Q: The target is an N-acetyltransferase from Hyphomicrobiales, with this sequence: MPRPRPSPERLTGSLVELTGFQPAKDAAALWSAFGERRFNDLIRYFPNKDFNSEAQFRRWLEAAQGDWHTMVFRRLADHSAIGMASYMRIDEKNGVCETGAVAHAPAAQGTPEVTEAHFLMARHVFDDLGYRRFEWKLDNRNEASHRAAQRLGFTFEGVFRQHMVSRGRNRDTAWYAMIDTEWPVIRRAFEIWLEPSNFDAEGQQRKRLADIRADLLSTP

The starting binder is a nanobody (VHH), with this sequence: QVQLQESGGGLEQPGGSLRLSCATSGVTSSFDDFGWYRQAPGKQRELVATFITTGLILYADFVEGRFTISRDNAKNTVYLQMNGLRPEDTAVYYCHAVEDPDVDGRADEYWGQGTQVTVSS

Co-folded model of the target and the binder:
Amino acid sequence: MPRPRPSPERLTGSLVELTGFQPAKDAAALWSAFGERRFNDLIRYFPNKDFNSEAQFRRWLEAAQGDWHTMVFRRLADHSAIGMASYMRIDEKNGVCETGAVAHAPAAQGTPEVTEAHFLMARHVFDDLGYRRFEWKLDNRNEASHRAAQRLGFTFEGVFRQHMVSRGRNRDTAWYAMIDTEWPVIRRAFEIWLEPSNFDAEGQQRKRLADIRADLLSTP
Amino acid sequence: QVQLQESGGGLEQPGGSLRLSCATSGVTSSFDDFGWYRQAPGKQRELVATFITTGLILYADFVEGRFTISRDNAKNTVYLQMNGLRPEDTAVYYCHAVEDPDVDGRADEYWGQGTQVTVSS
Repeated sequence: MPRPRPSPERLTGSLVELTGFQPAKDAAALWSAFGERRFNDLIRYFPNKDFNSEAQFRRWLEAAQGDWHTMVFRRLADHSAIGMASYMRIDEKNGVCETGAVAHAPAAQGTPEVTEAHFLMARHVFDDLGYRRFEWKLDNRNEASHRAAQRLGFTFEGVFRQHMVSRGRNRDTAWYAMIDTEWPVIRRAFEIWLEPSNFDAEGQQRKRLADIRADLLSTP
Repeated sequence: QVQLQESGGGLEQPGGSLRLSCATSGVTSSFDDFGWYRQAPGKQRELVATFITTGLILYADFVEGRFTISRDNAKNTVYLQMNGLRPEDTAVYYCHAVEDPDVDGRADEYWGQGTQVTVSS
């Protein structure tokens, strides 16, 4: 059964709001939040060339829309841009897509807002659109992305050896996915993790997201 | 508190072998990453080999099949079997463990004190 293309204009959580990328509104805010040319450090595993200006960044992301649907993350508390991720490789016939081109502003890294943003994107494709599979793939050398995929509840499926050449060197690509039969437990883990009661007075989590998910799987 | 203690370093000839061990204490739960880095004089610390949570193993390209990482869960110990040693393998080798990574890969990180591996010219 075909599924609708993910193209939400707005996804609102308790900590963060995601909106579809609008070049005139969002490009400058993202470029500034990523640290301008220091954004190139955040994207060292992306296949594209470095950006030397906001205009280059804007043109690249604007040209990607259509094939991608990029969501811009803004913190609800102060409306600051804190990151982006894109729906990509969208297969409506099979109900499959990927989240990719993921970048988080250094000032927002490690915050619950970023975790909620990824939850909102996954929830949309599974709960609103009835998708069967949601993918996360990465350069196999990218240790941080391996950790992110695992924390968010994606299951490792394999490594495509010599999958592509990226920035003049070999890229083996690691493949992760979550599927619709897994989503109810993954969703519940996010909901529990995001509860205010899961954070102490200093803002530190009481239970880890992966531990909550493991506990749910072990409970009859 | 988590502590990591390396052993097994030493002086070896080219083509030789060494087995590094890293024992842990003060462990609260299983590590997300558990493995080995190295640092040669004047160079940046670099990955050698590590387990990640799913049991996937990452090896640096320079390993070229010469090194094998393994672990003994009953002893909370990780090993690095180093074969075909070369002079460029000369470095301090550090045990490394990671707990509770966030979406950006930031985590509580633990490092051992290091063990010297020297391969003669």

How does it sit on the target?

A: All structures and binding changes here are computed predictions, not measurements. Numbering runs sequentially along each chain rather than following an antibody scheme.

The binder's CDR3 loop spans several parts of the target. Its Asp100 pairs with target Arg208, Val103 lies against target His104, Val114 and Leu152, and Asp104 and Arg106 reach the target loop around Gln109. CDR2 covers target His146 and Gln150 on a helix and Phe156 on a strand. On that helix, target Arg147 forms a salt bridge with Asp33 of CDR1, and target Glu143 hydrogen-bonds to Tyr37 of the binder's framework.

Each substitution is made in the binder and judged against the parent, meaning the best design so far.

Q: What does R106V do in CDR3?

A: Predicted affinity decreases. In the parent, Arg106 rests against target Gln109 and hydrogen-bonds to its backbone. The variant has no reliably predicted binding arrangement, so its contacts are unknown. Valine is short and its side chain cannot donate a hydrogen bond, which may cost it the hold on this loop.

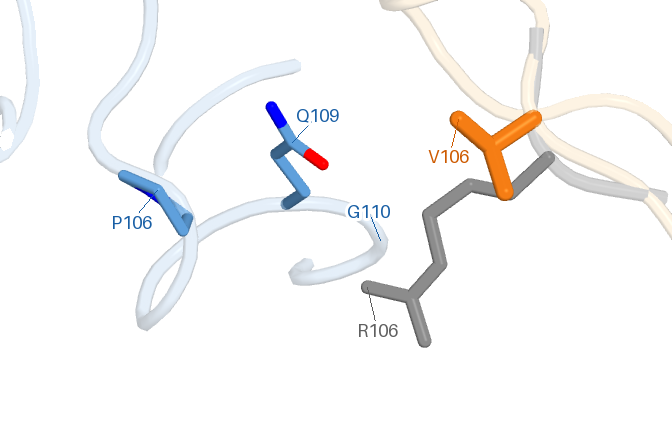
R106V is shown near target Pro106, Gln109 and Gly110, with the old side chain in gray, the new one in orange and target residues in blue. Dashes in these pictures mark polar contacts in a single prediction; only those that persist from model to model count as bonds in the text.

Q: What about P101R, in the same loop?

A: The modelled interaction gets weaker. Binder Pro101 lies against target Arg147, and its backbone hydrogen-bonds to target Arg151. With arginine there, the binder cannot be placed with confidence. Plausibly the loop loses proline's rigidity while gaining a positive charge beside two target arginines.

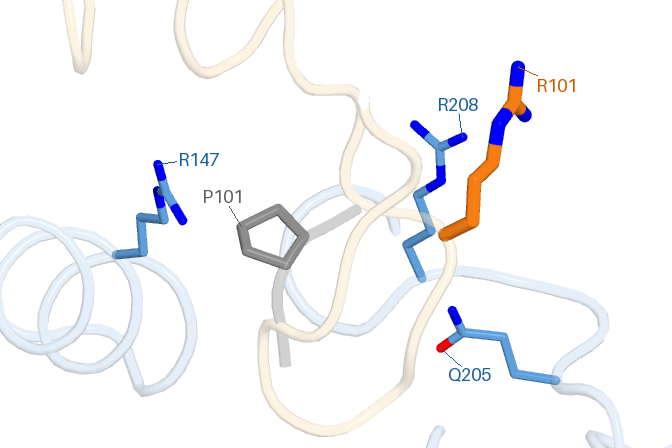
The P101R variant is laid onto the parent's pose, near target Arg147, Gln205 and Arg208.

Q: And D100Q, next door?

A: It is predicted to diminish binding. Binder Asp100 hydrogen-bonds to target Gln205 and sits against target Arg208 in a salt bridge. No dependable complex emerges for the variant. Glutamine can still form hydrogen bonds but is neutral, so the lost charge pairing is a likely cause.

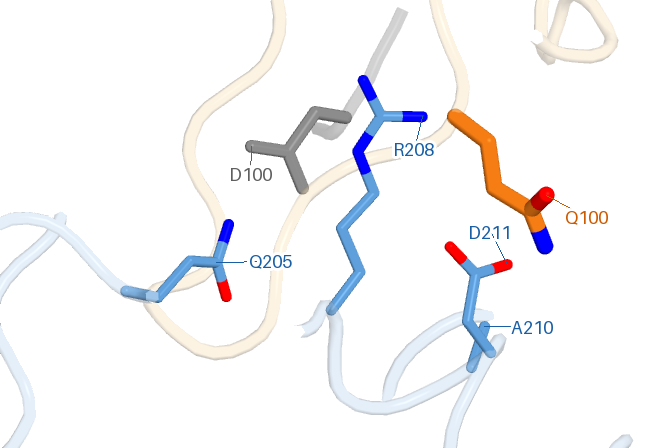
The D100Q variant is overlaid on the parent's pose, with target Gln205, Arg208, Ala210 and Asp211.

Q: How does L58F fare in CDR2?

A: Predicted binding is reduced. The parent's Leu58 touches target His146, whereas the variant's position on the target is uncertain. Phenylalanine is also hydrophobic, so the difficulty may be one of shape, as a broad, rigid ring needs more room than leucine.

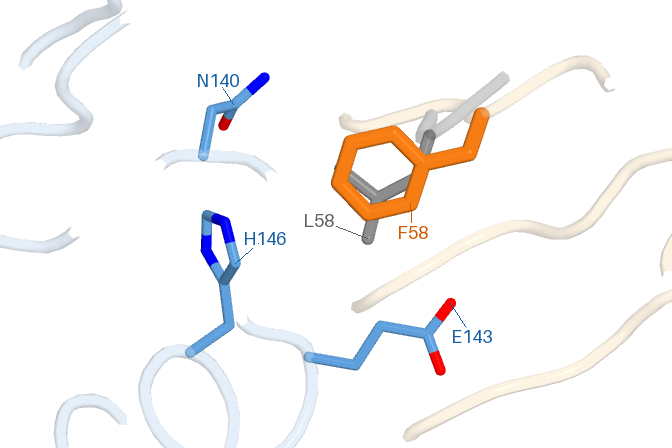
L58F is shown with target Asn140, Glu143 and His146.

Q: What happens with I52A, also in CDR2?

A: The predicted effect is negative. Binder Ile52 presses against target His146, and with alanine the model finds no convincing way to seat the binder. A single methyl group probably covers too little of the helix surface.

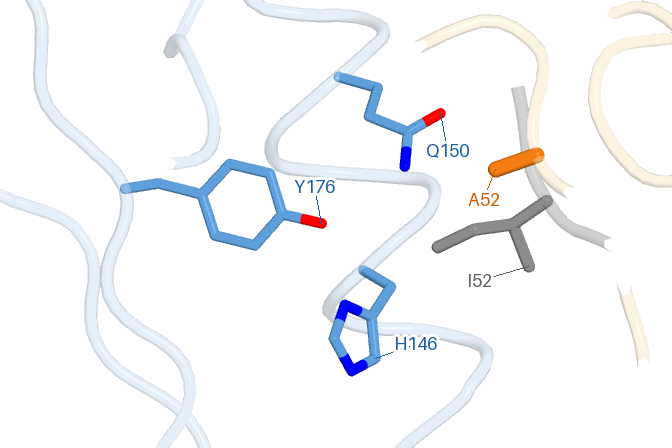
I52A is shown with target His146, Gln150 and Tyr176.

Q: Back in CDR3, what does V103N give?

A: The modelled interaction weakens. Binder Val103 nestles among target His104, Val114 and Leu152, a largely nonpolar patch. The variant's contacts cannot be read reliably. Asparagine is similar in size, but burying its amide would likely mean shedding water without finding replacement hydrogen bonds.

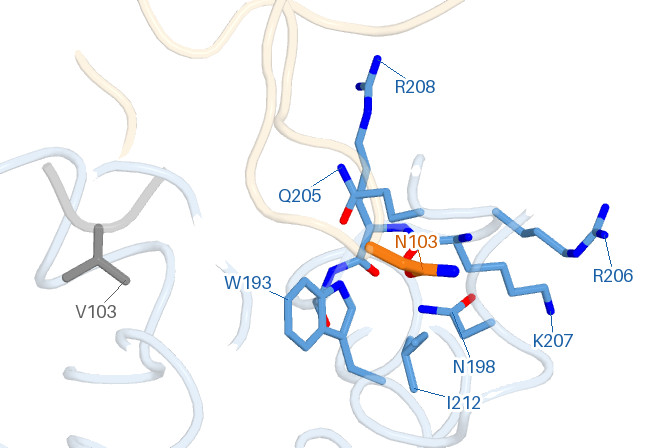
The V103N variant is laid onto the parent's pose, with target Trp193, Asn198, Gln205, Arg206, Lys207, Arg208, Leu209 and Ile212 drawn.

Q: How does R106L compare with the parent?

A: Predicted affinity drops, and the binder's placement is unresolved. Leucine reaches further than valine, yet it cannot reproduce the hydrogen bond from Arg106 to the backbone of target Gln109 either. Together, the two variants suggest that this site calls for a long side chain with a polar tip.

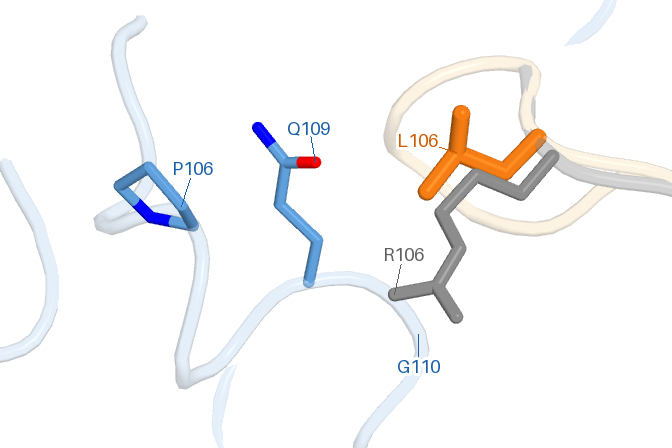
R106L is shown with target Pro106, Gln109 and Gly110.

Q: What is the result of I52R?

A: Binding is predicted to diminish. The parent's contact between Ile52 and target His146 gives way to a complex too uncertain to interpret. Arginine is long and charged, so, taken with alanine, it suggests a preference for a medium-sized hydrophobic side chain here.

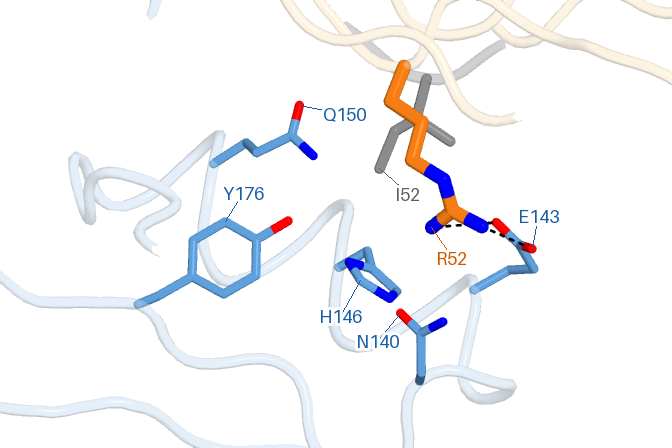
I52R is shown with target Asn140, Glu143, His146, Gln150 and Tyr176.

Q: And T53L, one position along CDR2?

A: Its predicted effect is negative, so the starting design remains the parent. Binder Thr53 hydrogen-bonds to target Gln150 through both its backbone and its side chain. The variant yields no trustworthy structure, but leucine's extra bulk may hinder the loop's close approach to the helix.

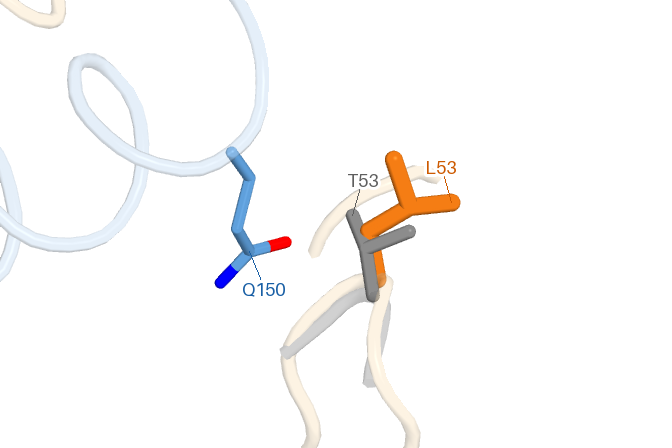
T53L is shown with target Gln150.

Q: What does L56V do in that loop?

A: Predicted affinity increases, and this variant becomes the parent. Val56 rests on target Phe156 as leucine did, keeping a nonpolar side chain against the aromatic ring. The new contacts appear elsewhere: binder Leu58 meets target Asn140 and Glu143, and binder Val103 meets target Thr115. The shorter side chain may let the whole binder settle a little differently.

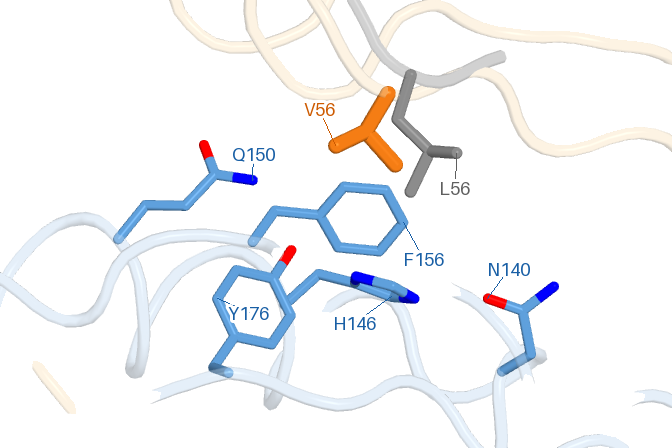
L56V is shown with target Asn140, His146, Gln150, Phe156 and Tyr176.

Q: With Val56 in place, what about I52L?

A: Predicted binding is essentially unchanged, and the parent keeps Ile52. Leucine lies against target His146 just as isoleucine does, which fits the idea that a hydrophobic side chain of this size suffices. Relative to the current parent, binder Thr53 gains a backbone hydrogen bond to target Gln150, with no clear overall benefit.

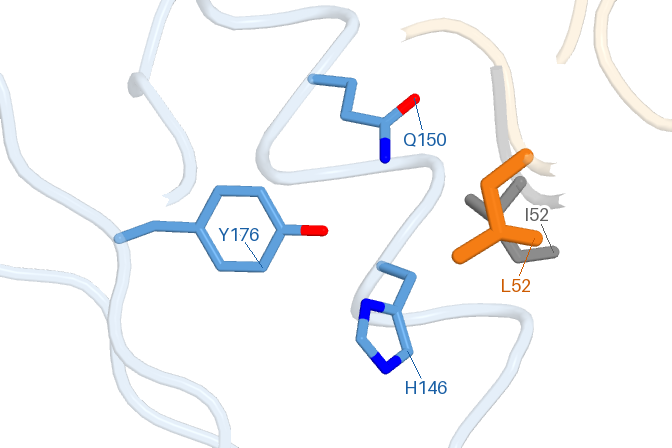
I52L is shown with target His146, Gln150 and Tyr176.

Q: How does T53G fare?

A: It is predicted to boost binding greatly, and it joins L56V in the new parent. Thr53 touches and hydrogen-bonds to target Gln150, while Gly53 only grazes that residue. However, the backbone of binder Ile52 gains a hydrogen bond to Gln150.

Glycine's small size and flexibility may let the loop fit the helix through its backbone, which would also agree with the loss predicted for bulky leucine. The contacts alone do not explain so large a gain.

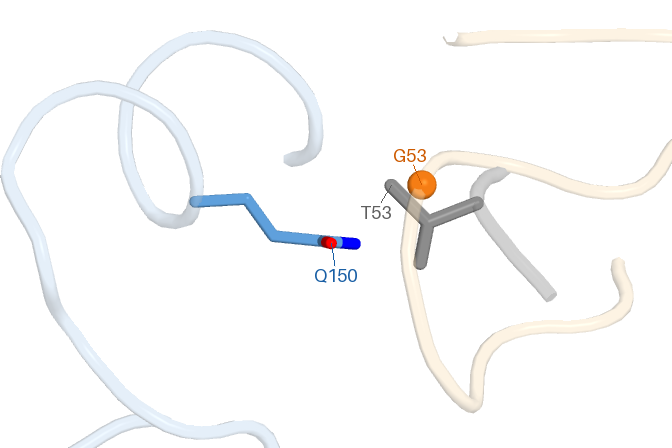
T53G is shown with target Gln150.

Q: What does P101R do in this parent?

A: The modelled interaction gets much weaker. The parent's Pro101 still contacts target Arg147 and makes its backbone hydrogen bond to target Arg151, and the variant again lacks a credible bound structure. The CDR2 changes apparently cannot compensate for what may be charge repulsion or a loosened CDR3.

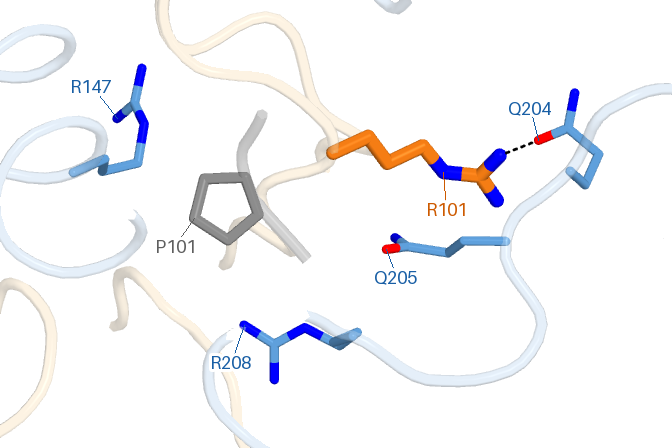
P101R is shown with target Arg147, Gln204, Gln205 and Arg208.

Q: And D33T, in CDR1?

A: Predicted binding is reduced. Binder Asp33 lies against target Arg147 and forms a salt bridge with it, though it is also near the negatively charged target Glu143. Threonine removes that like-charge pairing but hardly reaches Arg147. The salt bridge seems to be worth more than the repulsion costs.

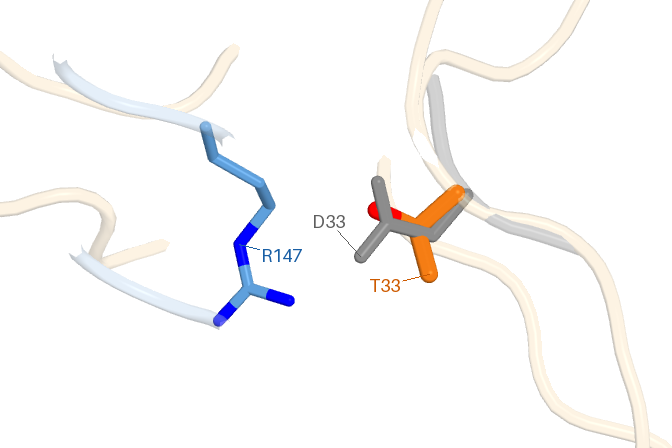
D33T is shown with target Arg147.

Q: What happens with D100L in CDR3?

A: Predicted affinity decreases sharply, and the model cannot settle on where the binder sits. Leucine's side chain can supply neither the hydrogen bond that Asp100 makes to target Gln205 nor its salt bridge with target Arg208. Since polar glutamine also falls short, the negative charge probably matters.

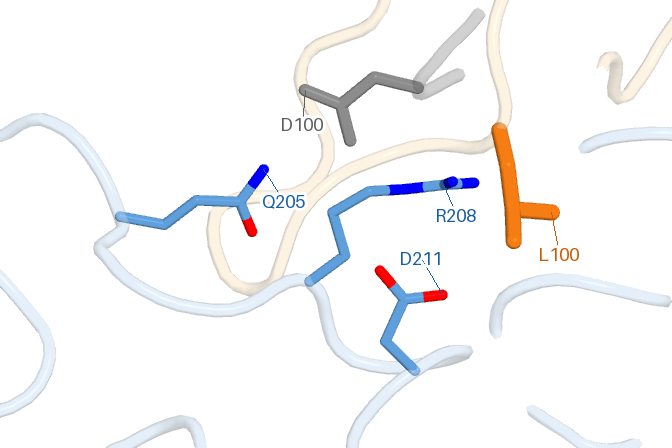
The D100L variant is overlaid on the parent's pose, with target Gln205, Arg208 and Asp211.

Q: What about V98H, in the same loop?

A: The predicted effect is strongly negative, so Val98 stays. Valine lies against target Arg147, and histidine keeps that contact and adds a hydrogen bond to it. The contacts therefore do not explain the loss. The larger ring might crowd an arginine that also engages binder Asp33, Pro101 and Gly105, but that is conjecture.

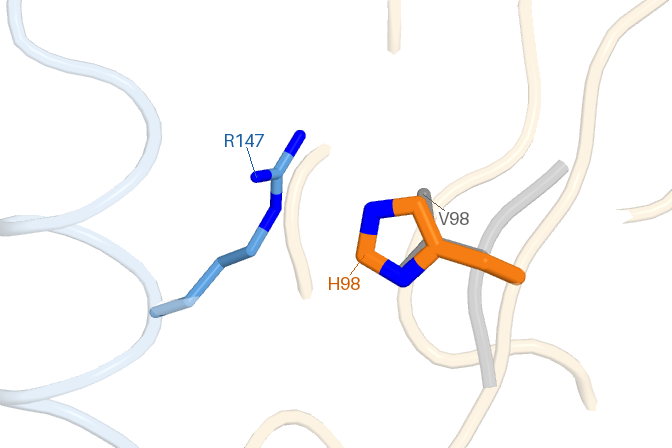
V98H is shown with target Arg147.

Q: Which design comes out best overall?

A: The one carrying L56V and T53G. Its predicted binding is greatly improved over the starting design, and its interface is modelled with moderate confidence.

Its sequence is: QVQLQESGGGLEQPGGSLRLSCATSGVTSSFDDFGWYRQAPGKQRELVATFIGTGVILYADFVEGRFTISRDNAKNTVYLQMNGLRPEDTAVYYCHAVEDPDVDGRADEYWGQGTQVTVSS

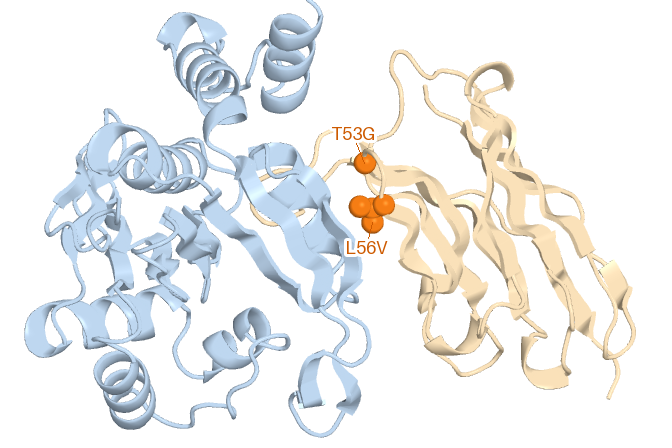
The whole final complex is shown with the target in pale blue, the binder in pale orange and the changes from the start, T53G and L56V, as orange spheres.

Q: What does this target want from a binder?

A: The predictions favor acidic side chains facing the target's arginines: binder Asp33 at Arg147, and binder Asp100 at Arg208, which also pairs with binder Asp32 in the final model. Elsewhere in CDR3, they favor compact Val98 and rigid Pro101 against target Arg147, nonpolar Val103 in the patch around target Val114 and Leu152, and Arg106 reaching the backbone of target Gln109. Binder Tyr37 and Asp104 also supply hydrogen bonds, though no variant tests them.

In CDR2, the predictions favor isoleucine or leucine at 52 against target His146, glycine at 53 with the neighboring backbone bonding to target Gln150, valine at 56 on target Phe156, and leucine over phenylalanine at 58.

They argue against neutralizing binder Asp33 or Asp100, putting arginine at 52 or 101, shrinking 52 to alanine, making 103 polar or 106 hydrophobic, and adding bulk at 53, 58 or 98.